# Designing a minibinder against an NLP/P60 protein from Bacteroidota

How can a small helical protein grip a surface made largely of polar loops? This site on an NLP/P60 protein from Bacteroidota mixes arginines, asparagines and serines with an aspartate and a few hydrophobic side chains. Such polar groups are already comfortable in water, so a binder must replace the hydrogen bonds it displaces. All structures and outcomes described here were computed, not measured.

Target sequence: MPLNVYNQQAVDQIISKRELVLQNAEKYLGLRYRSKVEKAIFDCSGFVKYILAKVDTRVTRSSVTQIHDGKRVKEVKDARPGDIIVFKGRNQHNNRPGHVGLVHHFQNDTLYFIHSSVSKGITIDHLYEPYYKNRFLQIRDVIGTE

Starting binder, 69 residues: QSLQDLLDDYISYRLDRMIAFYARRGDEDTADRLQTVSDAYNGDASPEQVGEAVRDYLEALRAKRAARQ

In silico complex, binder last:
Amino acid sequence: MPLNVYNQQAVDQIISKRELVLQNAEKYLGLRYRSKVEKAIFDCSGFVKYILAKVDTRVTRSSVTQIHDGKRVKEVKDARPGDIIVFKGRNQHNNRPGHVGLVHHFQNDTLYFIHSSVSKGITIDHLYEPYYKNRFLQIRDVIGTE
Amino acid sequence: QSLQDLLDDYISYRLDRMIAFYARRGDEDTADRLQTVSDAYNGDASPEQVGEAVRDYLEALRAKRAARQ
């Protein structure tokens, strides 16, 4: 019996919904904006909705409504993988949501998020970029403890 | 607040109303195409990329009009 087989069964671990969100989202890195996957269109909010649906988490279709899904995460440092991160739209002086992504990880106290960018396709960016920093609105916990 | 900011807000508001209109009619394809326009307009898109989303919407709308005959 190969050692790697019995070790895998003896150390079985439950992959969290949040880890599954990241694994599923990363499959699409590099896809162009508006790529069609099954019946979904990968604009920013469509991508978020599709990935969360794969872990049985339902959210609304648009960025302007996704800011109301789930529960508000009070502080950025408390965000967890799979939370929705919400940004302003074209007018920075208006708090209308215009863009969304999924929290991915922290590195050196900087939040990274995966999203469908019009210019770069499905990509990972970080919150210290001036464009995103100046547009940040809030983070929504739609997965909870599961 | 510049005039451009006010026009940008109006365009975004109009897109939101159009999306809601088609969603209420059960026309999810048109609503999704308009959502793509709204996301592109409000994102980091070039004018050309916004134009592509607009053309996709207009072509789909014209195709539905022709099919009603």
């Amino acid at each position: 019996m190969p050692l790697n087989v019995y070790n895998q069964q003896a150390v079985d671990q439950i992959i969290s919904k949040r880890e599954l969100v990241l694994q599923n989202a990363e499959k699409y890195l590099g896809l162009r904006y508006r790529s069609k996957v099954e019946k979904a269109i990968f604009d920013c909010s469509g991508f978020v909705k599709y990935i969360l649906a794969k872990v049985d988490t339902r959210v609304t279709r648009s960025s302007v409504t996704q800011i109301h899904d789930g529960k508000r995460v009070k502080e950025v440092k408390d965000a967890r993988p799979g939370d929705i991160i919400v940004f302003k739209g074209r007018n920075q002086h208006n708090n209308r949501p215009g863009h969304v992504g999924l929290v991915h990880h922290f590195q050196n106290d900087t939040l990274y998020f995966i999203h469908s960018s019009v210019s770069k396709g499905i990509t990972i960016d970080h919150l210290y970029e001036p464009y995103y920093k100046n547009r940040f609105l809030q983070i929504r916990d739609v997965i909870g403890t599961e | 607040q510049s005039l451009q900011d006010l026009l940008d807000d109006y365009i975004s508001y109009r897109l939101d109303r159009m999306i809601a209109f088609y969603a209420r009619r059960g026309d999810e394809d048109t609503a999704d195409r308009l959502q793509t326009v709204s996301d592109a307009y409000n994102g980091d898109a070039s004018p050309e990329q916004v134009g592509e989303a607009v053309r996709d919407y207009l072509e789909a709308l014209r195709a539905k009009r022709a099919a009603r005959q």

Each trial mutated the template, the best design up to that point, and was judged against it. All mutations were in the binder.

## Trial 1. N42Y

N42Y was inferior by the score. In binder helix 2, N42 had rested against target G89 and hydrogen-bonded to the backbone of target R90. With tyrosine, no reliable complex was predicted. An aromatic ring was probably too bulky for a spot so close to the target's main chain.

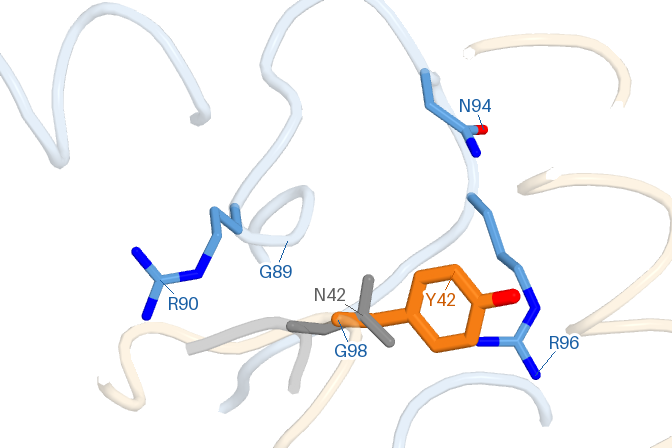
N42Y near target G89, R90, N94, R96 and G98, with the old side chain gray, the new one orange and target residues blue. Throughout, dashed lines are the polar contacts of just the one model drawn; some don't hold up in repeat predictions, and the text doesn't count them.

## Trial 2. D9N

The score placed D9N below the template. D9, in helix 1, had packed against and hydrogen-bonded to target N91 and N94, whereas the mutant had no dependable binding pose. Asparagine keeps the shape of aspartate but loses the charge and swaps an acceptor for a donor, so the carboxylate itself seemed to matter.

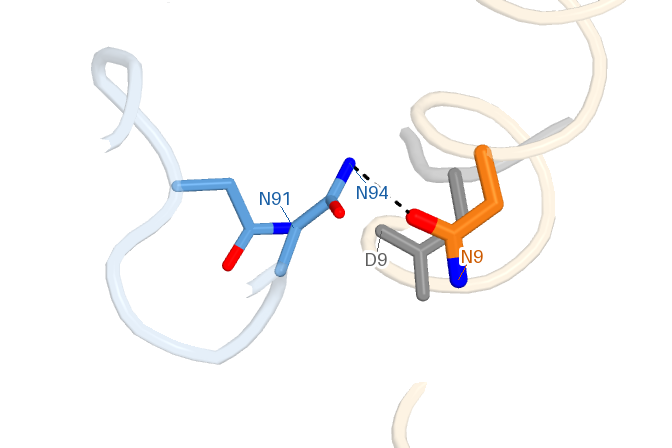
D9N beside target N91 and N94.

## Trial 3. G43A

G43A was superior by the score and became the template. At the end of helix 2, the glycine backbone had hydrogen-bonded to target Y131. Alanine only grazed Y131 and V118 of the target.

Nearby, binder D44 exchanged its hydrogen bonds with target S119 for a salt bridge to R90, and binder N42 lost its side-chain bond to the R90 backbone. Binder A40 and A53 settled against target Y33 and R34, respectively. Alanine favors helices more than glycine does, and may have steadied this segment in a better position.

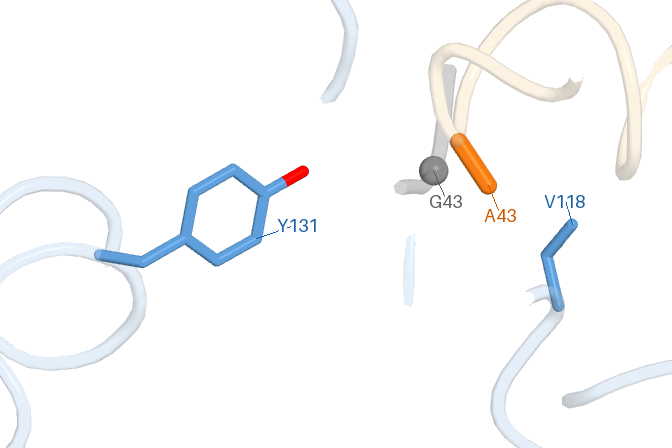
G43A beside target V118 and Y131.

## Trial 4. D9Q

D9Q proved inferior by the score. Glutamine merely brushed target N94, giving up the aspartate's hydrogen bonds to N91 and N94. Binder D5 picked up a bond to N91, but the packing of binder T36 and A40 was disturbed. A longer, neutral amide apparently could not replace the carboxylate.

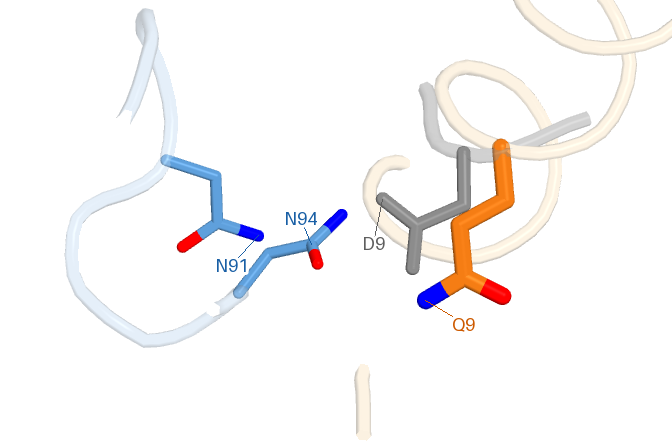
D9Q with target N91 and N94.

## Trial 5. D9A

By the score, D9A was far inferior. Alanine has no side-chain group that could bond to target N91 or N94, and the binder could no longer be placed with confidence. Together with the amide variants, this suggested that D9 anchored helix 1 to the target loop.

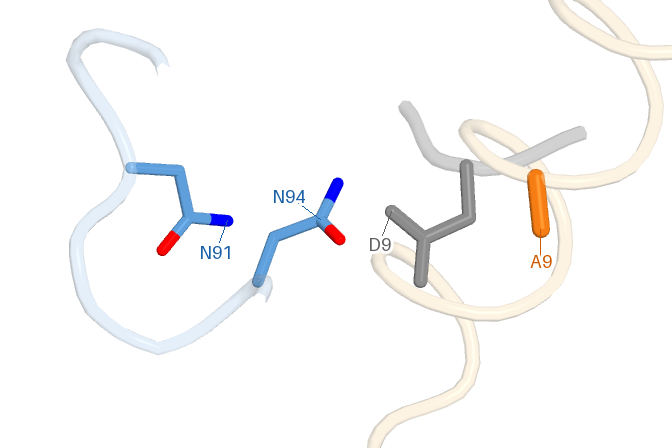
D9A next to target N91 and N94.

## Trial 6. N42D

N42D gave a design that was superior by the score, and it was carried forward. In the template, N42 had touched target G98 and bonded to R90 only from backbone to backbone. Aspartate fitted against target G89 and G98, bonded to the R90 backbone through its side chain, and formed a salt bridge with R96.

Binder T36, S38 and Y41 also gained hydrogen bonds to target D43, R96 and R90, respectively. A compact polar group that engaged the loop's backbone seemed to suit this position, though the share owed to charge was unclear.

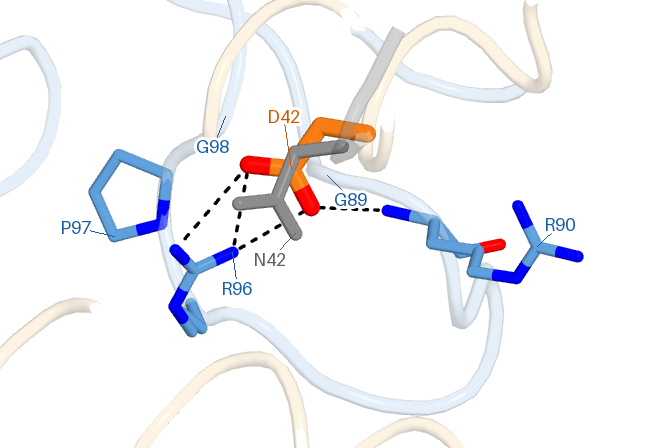
N42D among target G89, R90, R96, P97 and G98.

## Trial 7. Y41F

Y41F was level with the template by the score and was not kept. Removing the hydroxyl from this helix 2 residue cost a hydrogen bond to target R90, while the ring packing and backbone bond to R90 survived. The hydroxyl therefore appeared dispensable.

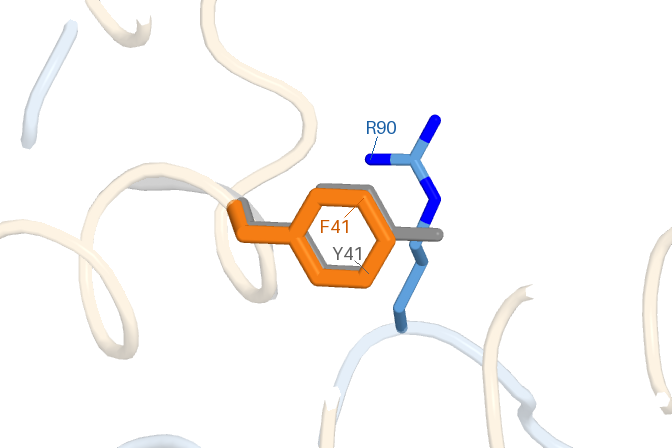
Y41F against target R90.

## Trial 8. D5F/S12I

The double mutant D5F/S12I was far inferior by the score. In helix 1, D5 had lain against target N91 and hydrogen-bonded to H93, while S12 had contacted target R96. No trustworthy pose remained. Larger hydrophobic side chains probably suited this polar loop poorly, but the effects of the two could not be separated.

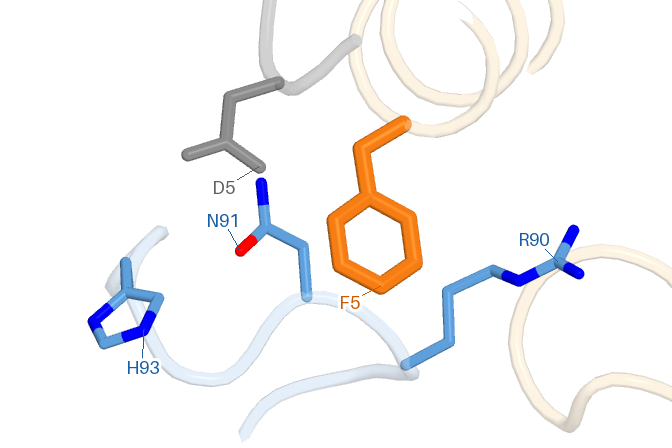
D5F, one of the paired mutations, near target R90, N91 and H93.

## Trial 9. Y13E

With Y13E, the design was inferior by the score. The helix 1 tyrosine had hydrogen-bonded to target N94 and leaned on R96. Glutamate made no lasting contact, and binder D39 lost its bond to the backbone of target C44. A nearby arginine did not guarantee a salt bridge, perhaps because glutamate lacked the ring's reach and flat surface.

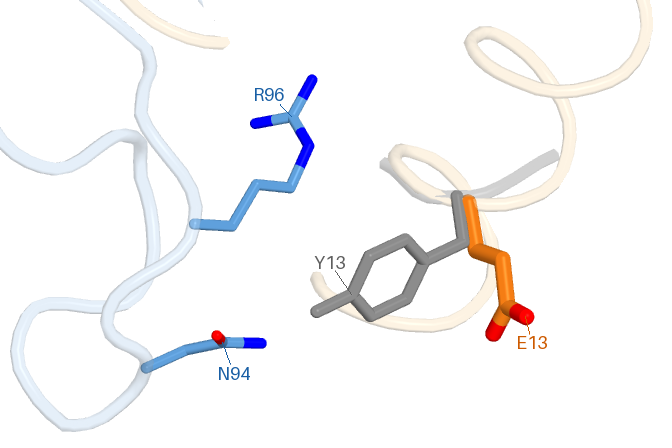
Y13E near target N94 and R96.

## Trial 10. R33D

R33D came out inferior by the score. Binder R33, in helix 2, had sat close to the like charge of target K36. Aspartate removed that apparent repulsion, but formed no salt bridge and made only glancing contact with target I41. These contacts did not explain the decline.

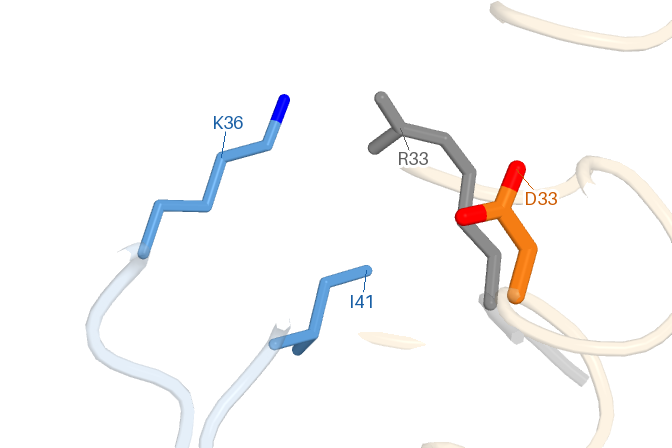
R33D near target K36 and I41.

## Trial 11. D16E

The score rated D16E inferior. Both acids formed a salt bridge from helix 1 to target R96. With glutamate, however, the hydrogen bonds that binder T36, S38 and Y41 had gained in trial 6 disappeared. The extra methylene may have shifted R96 or the binder's seating, subtly changing the fit despite the conserved charge.

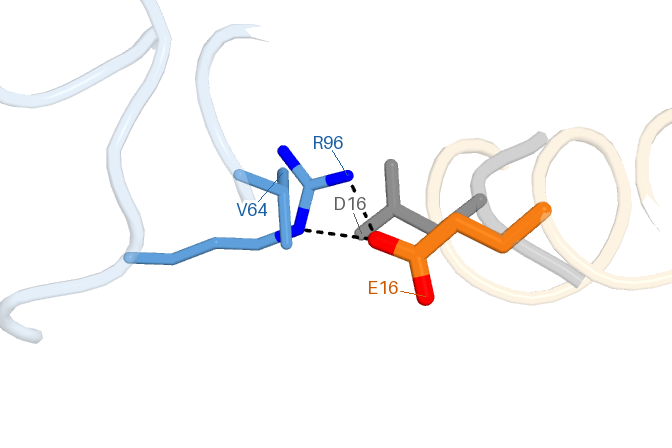
D16E with target V64 and R96.

## Trial 12. L7M/D42Q

L7M/D42Q was about equal to the template by the score, so the template stayed. Neither residue at binder position 7 made steady target contact. Q42 gave up the salt bridge to target R96, but kept the packing on G89 and G98 and the bond to the R90 backbone, adding a main-chain bond there.

Binder D9 lost its packing on target N91, and the T36 backbone and S38 each lost a hydrogen bond. Unless L7M compensated, position 42 depended more on polar contact with the loop than on charge.

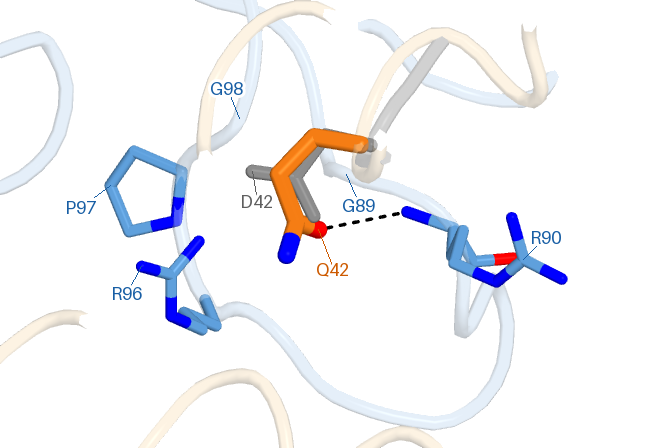
D42Q, one of the paired mutations, among target G89, R90, R96, P97 and G98.

## Trial 13. E52R

E52R was inferior to the template by the score. From helix 3, E52 had formed a salt bridge with target R34, whereas arginine found no stable partner. Replacing an attraction with a like charge was the likely cause.

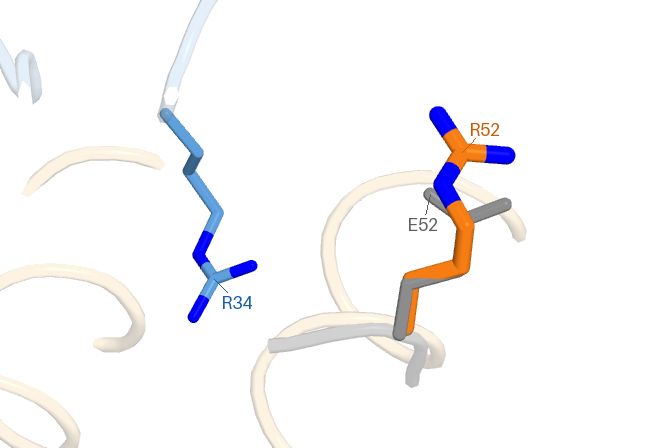
E52R near target R34.

## Trial 14. D29E/A40Y

D29E/A40Y was superior by the score, and both helix 2 mutations entered the template. Position 29 had no steady target contact before or after. A40 had scarcely reached target Y33 and V118, whereas tyrosine packed against both.

Binder T36 and D39 gained hydrogen bonds to target R34 and Y33, respectively. Binder R33 moved from target K36 toward R34, and binder Q35 lost its packing on target R61 and S62. Covering the hydrophobic patch was a plausible source of the gain, although neither mutation was tested alone.

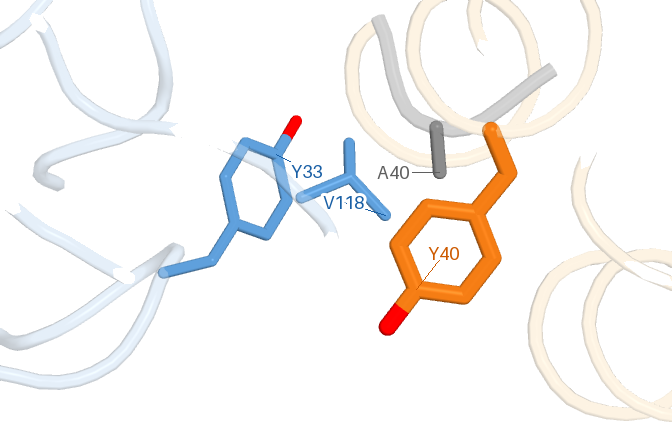
A40Y, one of the paired mutations, against target Y33 and V118.

## Trial 15. S12Q/D32Y

By the score, S12Q/D32Y was far inferior. Q12 stayed against target R96 and added a hydrogen bond to R90. In helix 2, Y32 kept contact with target I41, reached R34 and removed a like charge near D43, but sacrificed the salt bridge to R61.

Binder D16 gained contact with target V64, while binder D5 lost its bond to H93 and binder Y41 lost its hold on R90. The new contacts apparently did not repay these losses, for which either mutation could have been responsible.

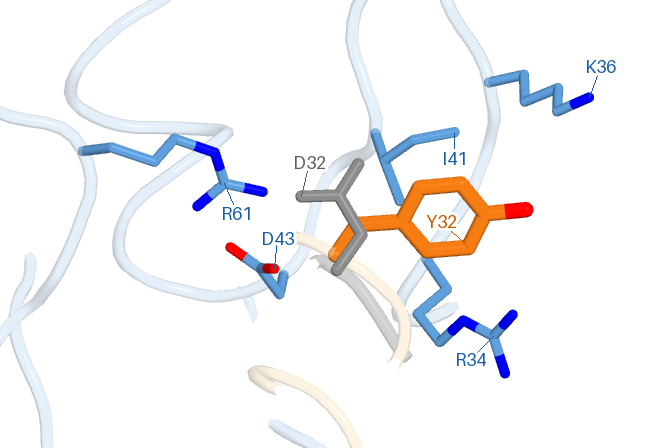
D32Y, one of the paired mutations, near target R34, K36, I41, D43 and R61.

## Trial 16. Q35E

Q35E left the design far inferior by the score. Both side chains, in helix 2, lightly touched target D43, S45, S62 and S63, and only glutamine also brushed Y33. So small a change in contacts pointed to electrostatics. Glutamate probably added an uncompensated negative charge near target D43, which binder D32 and D39 already approached.

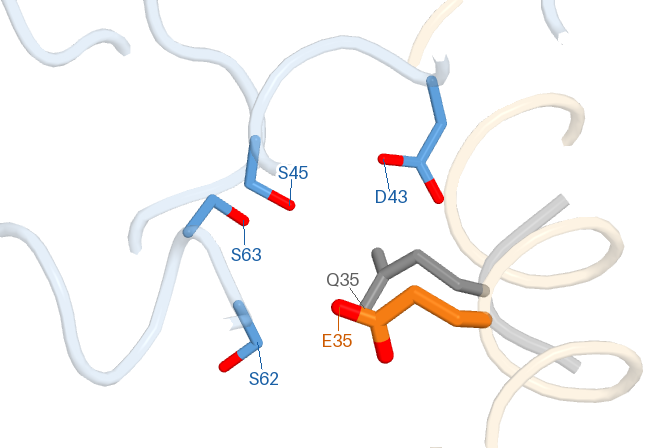
Q35E near target D43, S45, S62 and S63.

## Trial 17. D56R

D56R was superior by the score and was retained. In the starting design, this helix 3 position had formed a salt bridge with target R34, but it had no steady contact in the template or the mutant. The only addition was packing of binder R33 against target R34. The contacts gave no clear explanation, and the effect may have been indirect.

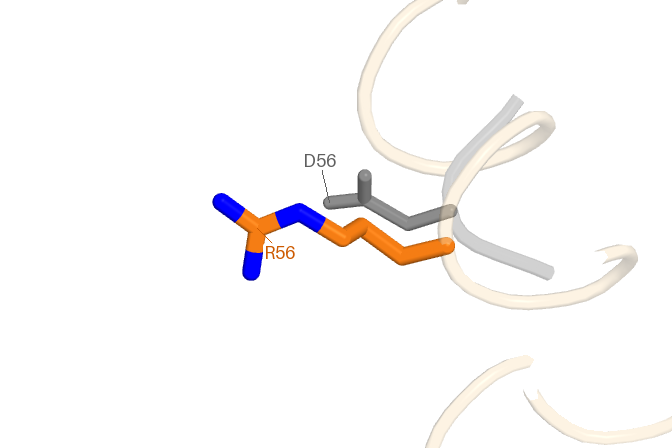
D56R, with no target residue close enough to be drawn.

## The final design

The best design combined D29E, A40Y, N42D, G43A and D56R. It was far superior to the start by the score, and its interface was predicted with confidence.

Final binder: QSLQDLLDDYISYRLDRMIAFYARRGDEETADRLQTVSDYYDADASPEQVGEAVRRYLEALRAKRAARQ

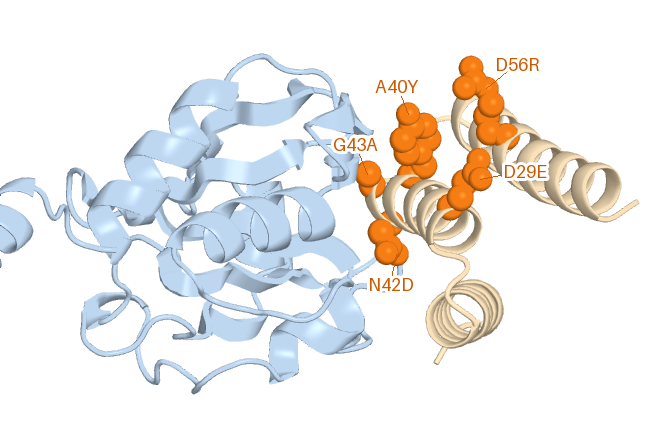
The final complex, with the target pale blue, the binder pale orange and side chains that differ from the start as orange spheres.

## What this target wants

The predictions favored a polar grip on the target loop from G89 to G98. In binder helix 1, this meant aspartate at 9 for target N91 and N94, and aspartate over glutamate at 16 for R96, supported by D5 and S12. In helix 2, they favored an aromatic ring at 41 against target R90 and a modest polar side chain at 42, with binder D44 pairing with R90 from the following loop.

Next to this grip, the best design covered target Y33 and V118 with tyrosine at 40 and alanine at 43, while binder D32 paired with target R61. Binder Y13 and E52 were preferred to their replacements, although neither made steady contact in the final model.

The predictions argued against neutral residues at 9, a bulky ring at 42, paired hydrophobic substitutions at 5 and 12, and an acid at 33 or especially 35. Despite the target's many arginines, added negative charge was favored only where it found a partner or, as in the conservative D29E, an acid was already present.